The target is the large ribosomal subunit protein uL24 from Candidatus Verstraetearchaeota, possibly a single domain of it: MFNEPKIRKRQIRAPLSKDLRSKYRKRTASLRKGDTVTVTRGDYKGHEGKVASIDTSEMRITIEGVNTKKMDGTTIPVKISPSKVMITKLNLSDKKRKNSFKGD

The starting binder is a nanobody (VHH) of 121 residues: QVQLVESGGGSVQAGGSLRLSCAASGVTSGNYELGWFRQAPGKQREFVAAIRWLSGTTYYADSVKGRFTITRDNAKNTMYLQMDSLKPEDTAVYYCNAREFLPGGRTEDYWGQGTQVTVSS

Predicted complex (target, then binder):
């Protein structure tokens, strides 16, 4: 059995909200910048906003409006594990992504 | 800082319709869930409907599904409750609620003063 190739596409997946799961008949999706997510647990539970950045090497995301202050007073985005978020609105501006949600 | 002002209550015969409005000052996008609760005389306040302010995701109590519709207008910071097919058991004081989600897993609730809805048979 050969090792999987290192060039495998990296993805961060997150669960879809109940409404989105019903609408698209999918449980999860690959996160994209501009998706709206809700934080479902941890210190920022209940916060929601658009995904601002995705770091697949660290498996972390940042969310618009979800920030913290450093000791020097500067504001930085909180890095959040995607296992702690749920997608509540999809960014379907990419036509390939939009087509992937049109059903079987 | 958050202030909620309801309007649109009144009296209507069974089968009629009303639309409630909640003007929400001090609310910003992203970290709020706004909603409606109601309280009939001698009963505890009960959940009616809610909307996540940014995403527009809606939730309804079973007793109002299919009859009530919650919407929002982000530009006016106003949410609405369209109440159709009203029944006498819908008679109550209706309260606008805003739930703010805060760091540390905390929440804070803000309440309006209420608006009376009366449905006569």
């Amino acid at each position: 059995m050969f090792n999987e190739p290192k060039i495998r596409k990296r993805q961060i997946r997150a669960p879809l909200s109940k409404d989105l799961r019903s609408k698209y008949r999918k449980r999860t999706a690959s996160l994209r910048k501009g998706d709206t997510v809700t934080v479902t647990r941890g210190d920022y539970k209940g916060h929601e906003g658009k995904v601002a950045s995705i770091d697949t090497s660290e498996m972390r995301i940042t969310i618009e409006g979800v920030n913290t202050k450093k000791m020097d007073g500067t504001t930085i985005p909180v890095k959040i594990s995607p296992s702690k978020v749920m997608i509540t609105k999809l960014n379907l501006s990419d036509k390939k992504r939009k087509n992937s949600f049109k059903g079987d | 800082q958050v202030q909620l002002v309801e309007s649109g209550g009144g009296s209507v015969q069974a089968g009629g319709s009303l639309r409630l409005s909640c003007a929400a000052s001090g609310v910003t996008s992203g970290n709020y869930e706004l909603g409606w609760f109601r309280q009939a005389p001698g009963k505890q306040r009960e959940f009616v409907a809610a909307i996540r302010w940014l995403s527009g995701t809606t939730y309804y109590a079973d007793s109002v599904k299919g009859r009530f519709t919650i919407t929002r207008d982000n530009a006016k910071n106003t949410m609405y409750l369209q109440m159709d097919s009203l029944k006498p058991e819908d008679t109550a004081v209706y309260y606008c609620n805003a739930r703010e989600f805060l760091p540390g897993g905390r929440t804070e609730d803000y309440w309006g003063q209420g608006t009376q809805v009366t449905v006569s048979s």

Residues are numbered sequentially along each chain, without an antibody numbering scheme. The site on the target comprises the strand residues Thr36, Thr38, Gly46 to Lys50, Thr88 and Lys89, together with a loop running from Gly42 to Lys45. All three of the nanobody's binding loops reach it, with CDR1 and CDR2 near the target's Glu48 and CDR3 extending towards its Asp43 and Tyr44.

Every structure and binding outcome described here is computed, and none is measured. Each step makes substitutions in the working design, the best found so far, and is judged against it.

## Step 1: positions 54 and 55

L54M and S55A alter neighbours in CDR2. Leu54 lies against the target's Thr36, Glu48 and Gly49, while the backbone of Ser55 hydrogen-bonds to Glu48. Predicted affinity is lower, and the pair is dropped. The variant has no reliable pose, so its contacts cannot explain why two chemically mild substitutions fare worse.

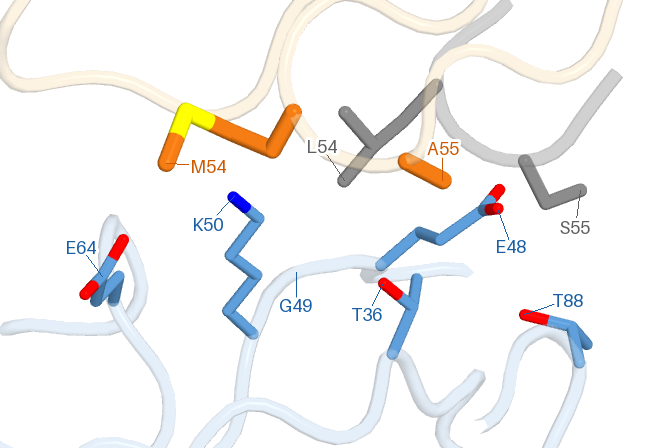
L54M and S55A near Thr36, Glu48, Gly49 and Thr88, with old side chains gray, new ones orange and target residues blue. Only one of the repeated predictions is pictured each time, with dashes for its possible hydrogen bonds; the discussion ignores those that don't recur across predictions.

## Step 2: positions 30 and 57

G30S changes a CDR1 glycine that grazes the target's Glu48, and T57Y a CDR2 threonine at the edge of its Asp19 and Thr88. The variant ranks worse. Its placement is uncertain, though the loss of glycine's flexibility or the bulk of tyrosine could be responsible.

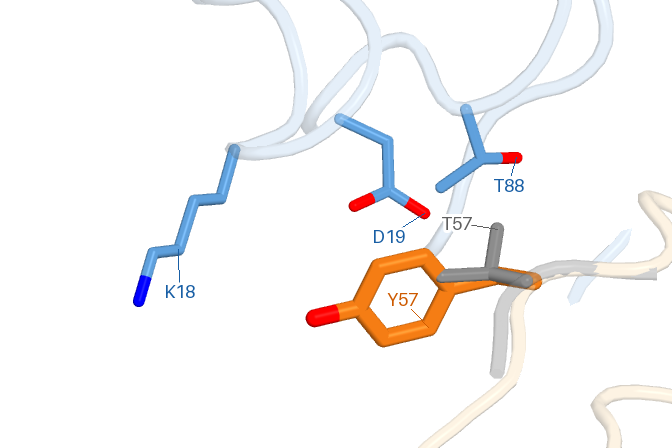
T57Y beside the target's Lys18, Asp19 and Thr88.

## Step 3: positions 101 and 102

F101N and L102H make CDR3 more polar. Phe101 rests on the target's Gly46, and Leu102 only brushes its Asp43 and His47. Computed binding goes down, with no dependable pose. Glycine leaves the target's backbone exposed, and asparagine may cover that flat patch less well than an aromatic ring.

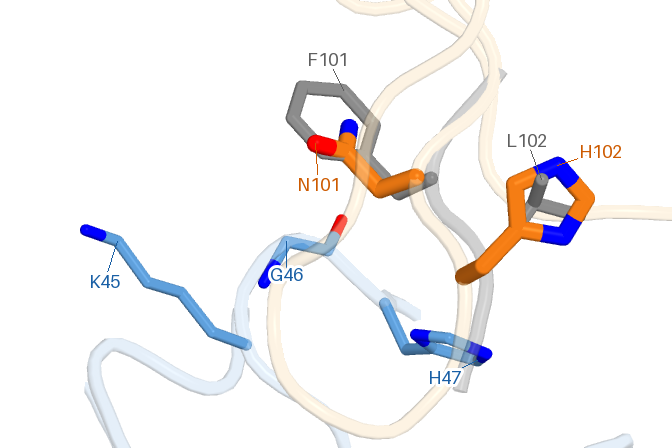
F101N and L102H, laid onto the earlier pose, near the target's Lys45, Gly46 and His47.

## Step 4: positions 30 and 102

G30R and L102T replace two peripheral residues, Gly30 near the target's Glu48 and Leu102 near its Asp43 and His47. The pair is predicted to be damaging. Arginine might in principle pair with a nearby glutamate, but no trustworthy pose emerges to support this.

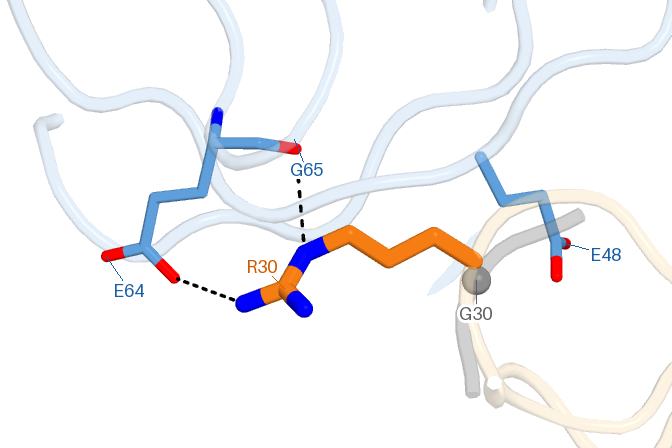
G30R with the target's Glu48, Glu64 and Gly65.

## Step 5: positions 30 and 104

G30V puts a branched side chain on the fringe of the target's Glu48. G104E replaces a CDR3 glycine that forms a backbone-to-backbone hydrogen bond with the target's Asp43. The variant ranks worse and cannot be placed with confidence. Glutamate may be repelled by Asp43, and either substitution could restrict a loop shape that glycine allows.

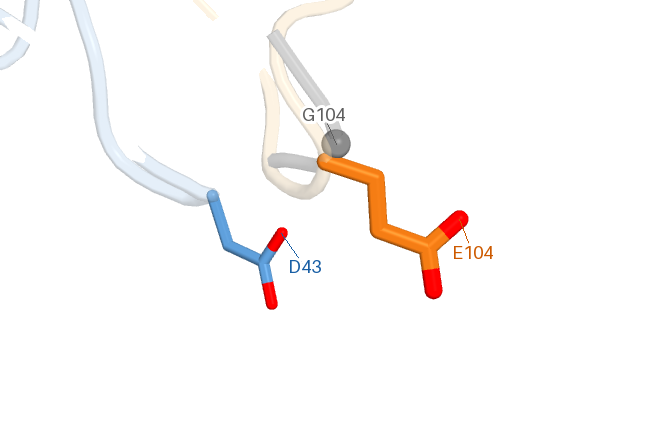
G104E next to the target's Asp43.

## Step 6: positions 57 and 102

T57G removes a side chain that skims the target's Asp19 and Thr88, while L102R introduces a charge where leucine skims its Asp43 and His47. Predicted affinity is lower, and the starting sequence remains the working design. The pose is unresolved, but all three polar replacements of Leu102 have now appeared in poorer variants, suggesting a preference for hydrophobic residues.

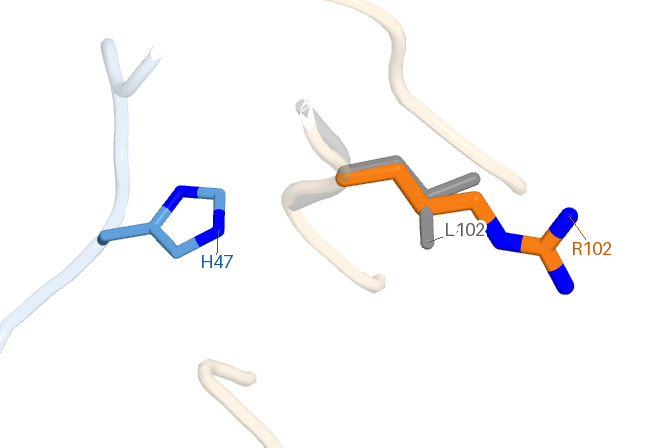
L102R, laid onto the earlier pose, beside the target's His47.

## Step 7: positions 31 and 54

N31S shortens a CDR1 residue that lies against the target's His47 and hydrogen-bonds to the backbone of Glu48. L54M replaces the leucine covering the target's Thr36, Glu48 and Gly49. The modelled interface improves, and both substitutions are carried forward.

Ser31 keeps both of the asparagine's contacts. Met54 now packs against Glu48 alone, but its backbone hydrogen-bonds to that residue, as does the backbone of the binder's Trp53. A smaller side chain at 31 and a more flexible one at 54 may let the loops settle against the strand. L54M also appears in step 1, so its value may depend on the accompanying substitution.

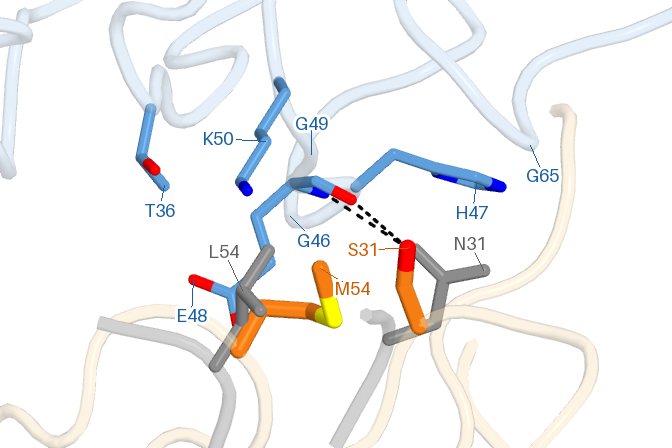
N31S and L54M against the target's Thr36, His47, Glu48 and Gly49.

## Step 8: positions 52 and 101

R52F replaces a CDR2 arginine that hydrogen-bonds to the backbone of the target's Gly46 and both packs against and forms a salt bridge with Glu48. F101Y adds a hydroxyl to the ring on Gly46, at a position whose backbone now bonds to the target's His47. Computed binding goes down. No pose is credible, but phenylalanine can supply neither of arginine's polar interactions, a plausible cause.

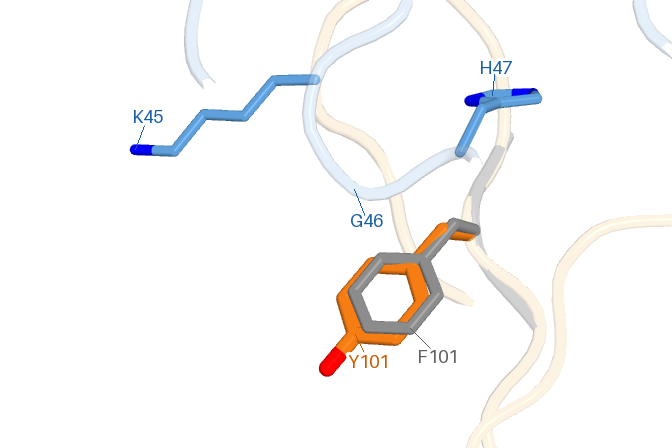
F101Y, laid onto the earlier pose, by the target's Lys45, Gly46 and His47.

## Step 9: positions 31 and 55

S31R enlarges the serine that touches the target's His47 and bonds to the Glu48 backbone. S55G strips a side chain now only marginally in contact with the target's Thr36, Glu48 and Thr88. Predicted affinity is far lower, and the pose is uncertain. Arginine may be too long for serine's place, and glycine may loosen CDR2.

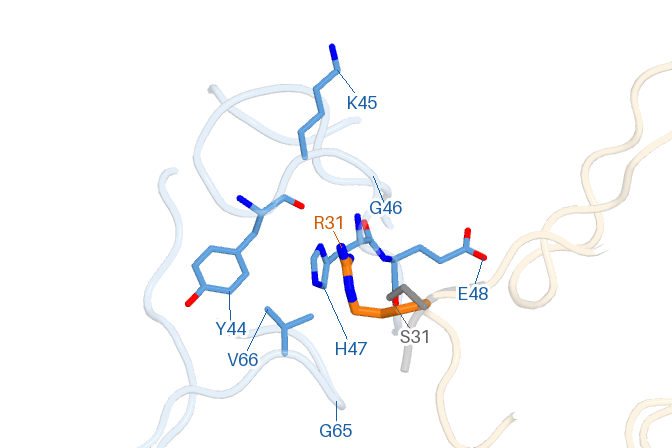
S31R, laid onto the earlier pose, among the target's Gly46, His47, Glu48 and Gly65.

## Step 10: positions 32 and 54

Y32H changes a CDR1 ring that scarcely reaches the target's Glu48. M54P replaces the methionine that packs on Glu48 and bonds to it through the backbone. The variant ranks far worse, without a settled pose. Proline lacks an amide hydrogen and constrains the backbone, so it could disrupt the bonding of CDR2.

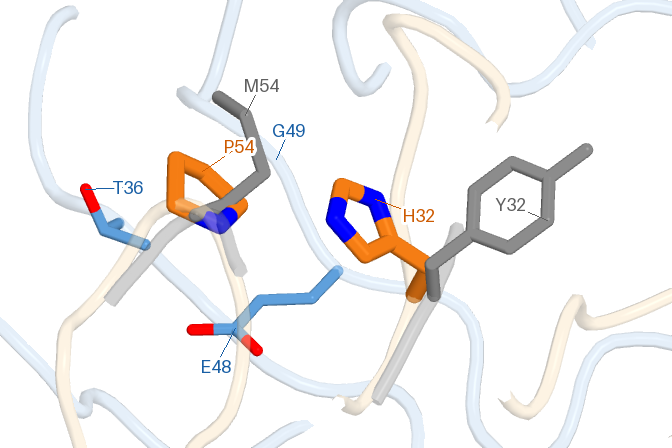
M54P and Y32H near the target's Thr36, Glu48 and Gly49.

## Step 11: positions 52 and 55

R52S shortens the arginine engaging the target's Gly46 and Glu48, and S55A removes a hydroxyl lying loosely by its Thr36, Glu48 and Thr88. Computed binding drops steeply. The variant has no reliable placement, but serine is short and uncharged, making loss of the salt bridge a likely contributor.

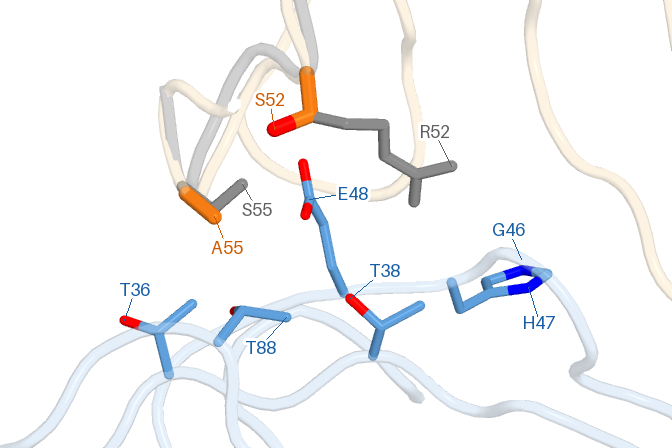
R52S and S55A, laid onto the earlier pose, with the target's Gly46, Glu48 and Thr88.

## Step 12: positions 54 and 101

M54I and F101T introduce side chains that branch close to the backbone. Met54 contacts the target's Glu48, while Phe101 covers its Gly46 and bonds to His47. The pair is predicted to be highly damaging, and the pose is undetermined. Branching may hinder backbone hydrogen bonding at either position, and threonine offers much less surface than phenylalanine.

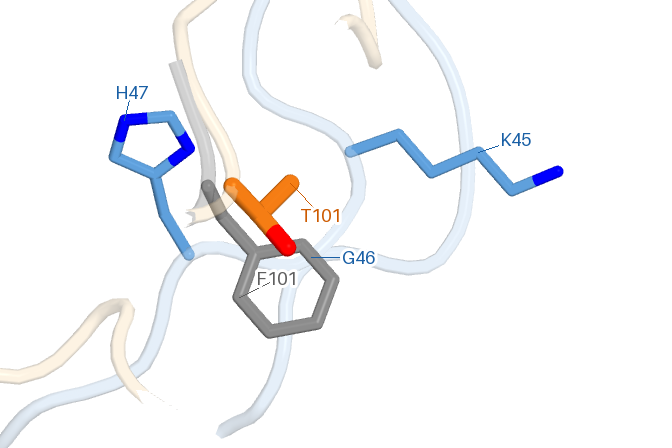
F101T, laid onto the earlier pose, facing the target's Lys45, Gly46 and His47.

## Step 13: positions 31 and 52

S31D places an acid where serine meets the target's His47 and Glu48 backbone, and R52S removes the arginine bound to Gly46 and Glu48. The variant ranks worse, leaving the step 7 design in place. No pose can be trusted, but both substitutions make the binder more negative near Glu48, which is probably unfavourable.

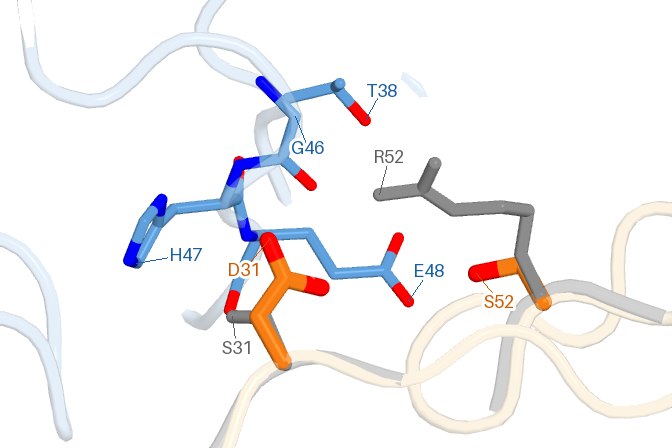
S31D and R52S, laid onto the earlier pose, around the target's Gly46, His47 and Glu48.

## Step 14: positions 32 and 53

Y32W enlarges the ring at the margin of the target's Glu48. W53K replaces a CDR2 tryptophan whose backbone hydrogen-bonds to the same residue. Predicted affinity is higher, and this variant becomes the working design.

Trp32 and Lys53 make only glancing contact with Glu48, and the backbone bond at 53 is gone. The gains lie nearby, where the Met54 backbone bonds to the target's Lys89 and Ser55 packs against its Thr88. CDR2 may have shifted towards these residues, and lysine's charge may complement Glu48 at a distance, but neither substitution can be credited separately.

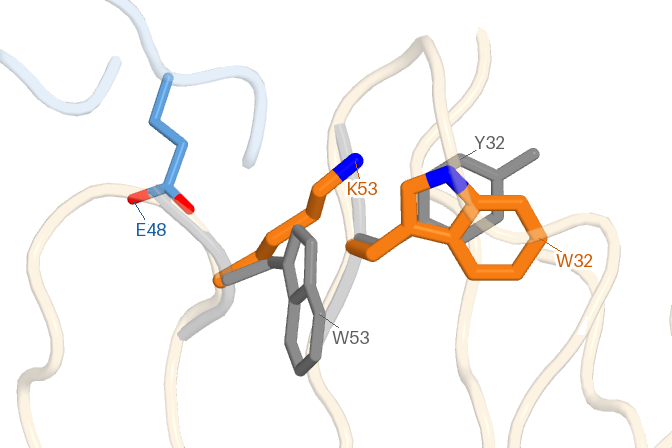
Y32W and W53K near the target's Glu48.

## Step 15: positions 55 and 102

S55A removes the hydroxyl from the serine now resting on the target's Thr88. L102I exchanges one hydrophobic residue for another at the edge of its Asp43 and His47. The modelled interface improves, and both substitutions are kept.

Ala55 retains the Thr88 contact and adds a backbone hydrogen bond to Glu48, while Ile102 remains peripheral. The binder's Arg52 stops packing against Glu48 but keeps its salt bridge. Alanine's methyl may suit the methyl of Thr88, although the poorer variants of steps 1 and 11 show that S55A is no guarantee of a gain.

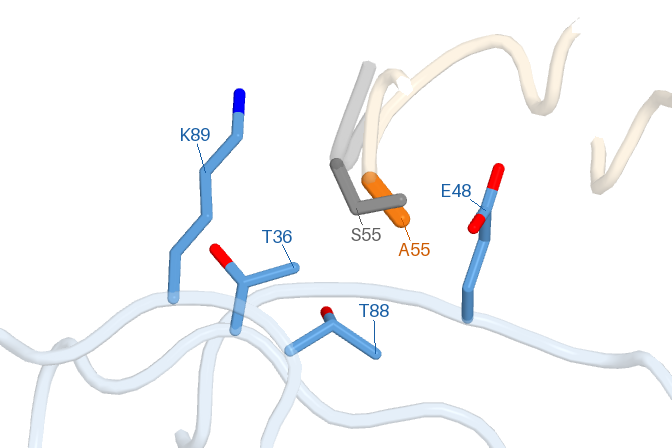
S55A among the target's Thr36, Glu48, Thr88 and Lys89.

## Step 16: positions 31 and 54

S31N and M54L restore two starting residues. Ser31 contacts the target's His47 and Glu48 backbone, while Met54 by now covers its Thr36, Glu48 and Gly49 and makes backbone bonds to Glu48 and Lys89. Computed binding falls sharply.

Asn31 keeps the serine's contacts and, like the binder's Arg52, gains packing against Glu48. Leu54 preserves methionine's contacts except for the bond to Lys89. That bond may matter more than the added packing, and the result agrees with step 7.

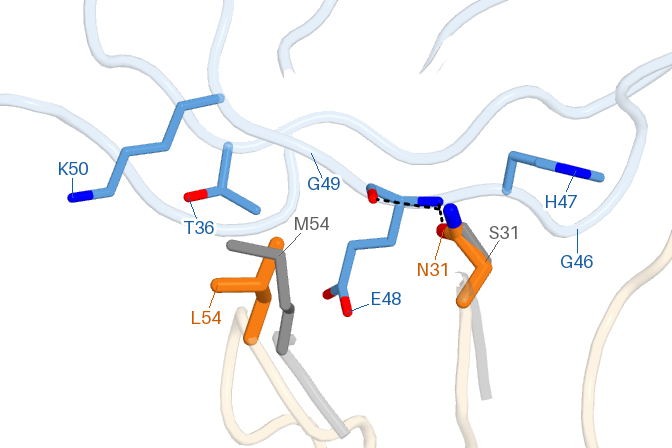
S31N and M54L against the target's Thr36, His47, Glu48 and Gly49.

## Step 17: positions 31 and 55

S31N replaces the serine at the target's His47 and Glu48, this time with A55S, which changes the alanine that touches Thr88 and bonds to Glu48. The variant ranks far worse.

Asn31 reproduces the serine's contacts. Ser55 gains a further hydrogen bond to Glu48 but loses its packing on Thr88, and Arg52 again packs against Glu48. Met54, though unchanged, loses its bond to the target's Lys89. As in step 16, extra contact with Glu48 appears not to compensate. S31N is common to both variants and may be responsible, but it is never tested alone.

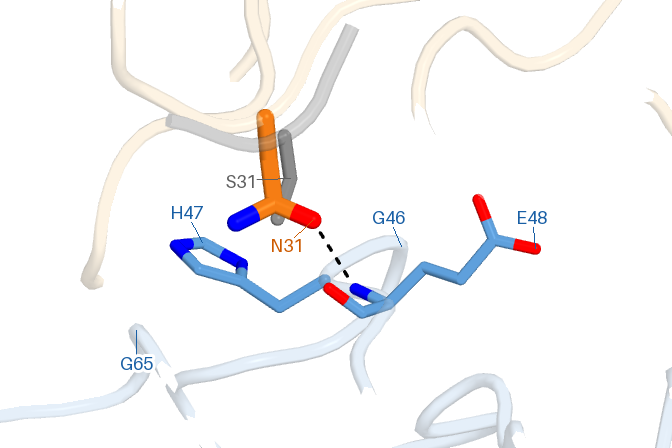
S31N with the target's Gly46, His47, Glu48 and Gly65.

## What the target asks of a binder

The best design overall is that of step 15, carrying N31S, Y32W, W53K, L54M, S55A and L102I. It ranks far better than the start, and its interface is predicted with confidence.

Its sequence is: QVQLVESGGGSVQAGGSLRLSCAASGVTSGSWELGWFRQAPGKQREFVAAIRKMAGTTYYADSVKGRFTITRDNAKNTMYLQMDSLKPEDTAVYYCNAREFIPGGRTEDYWGQGTQVTVSS

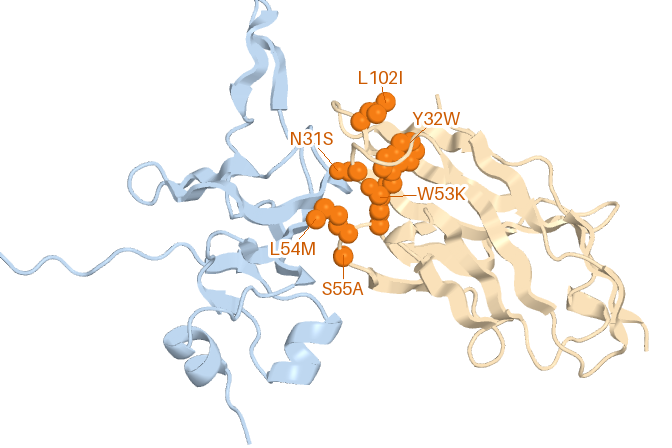
The final complex, with the target pale blue, the binder pale orange and side chains that differ from the start as orange spheres.

Because substitutions come in pairs, preferences at single positions remain inferences. The predictions favour a binder centred on the target's Glu48, with a small polar serine at 31 bonding to its backbone and an arginine at 52 pairing with its charge while bonding to Gly46. They favour a flexible, hydrophobic methionine at 54 and a small alanine at 55, which extend the interface to the target's Lys89 and Thr88. Trp32 and Lys53 accompany this arrangement with little direct contact.

In CDR3, the favoured design keeps Phe101 over the target's Gly46, Pro103 against its Tyr44, and Gly104 and Gly105 bonded to the Asp43 backbone, with a hydrophobic residue at 102. Pro103 and Gly105 are never varied.

The predictions discourage replacing Gly30, Arg52, Thr57 or Phe101, using larger or charged residues at 31, and placing proline or isoleucine at 54, polar residues at 102 or an acid at 104. They also weigh against adding contacts to Glu48 at the expense of the binder's reach to Thr88 and Lys89.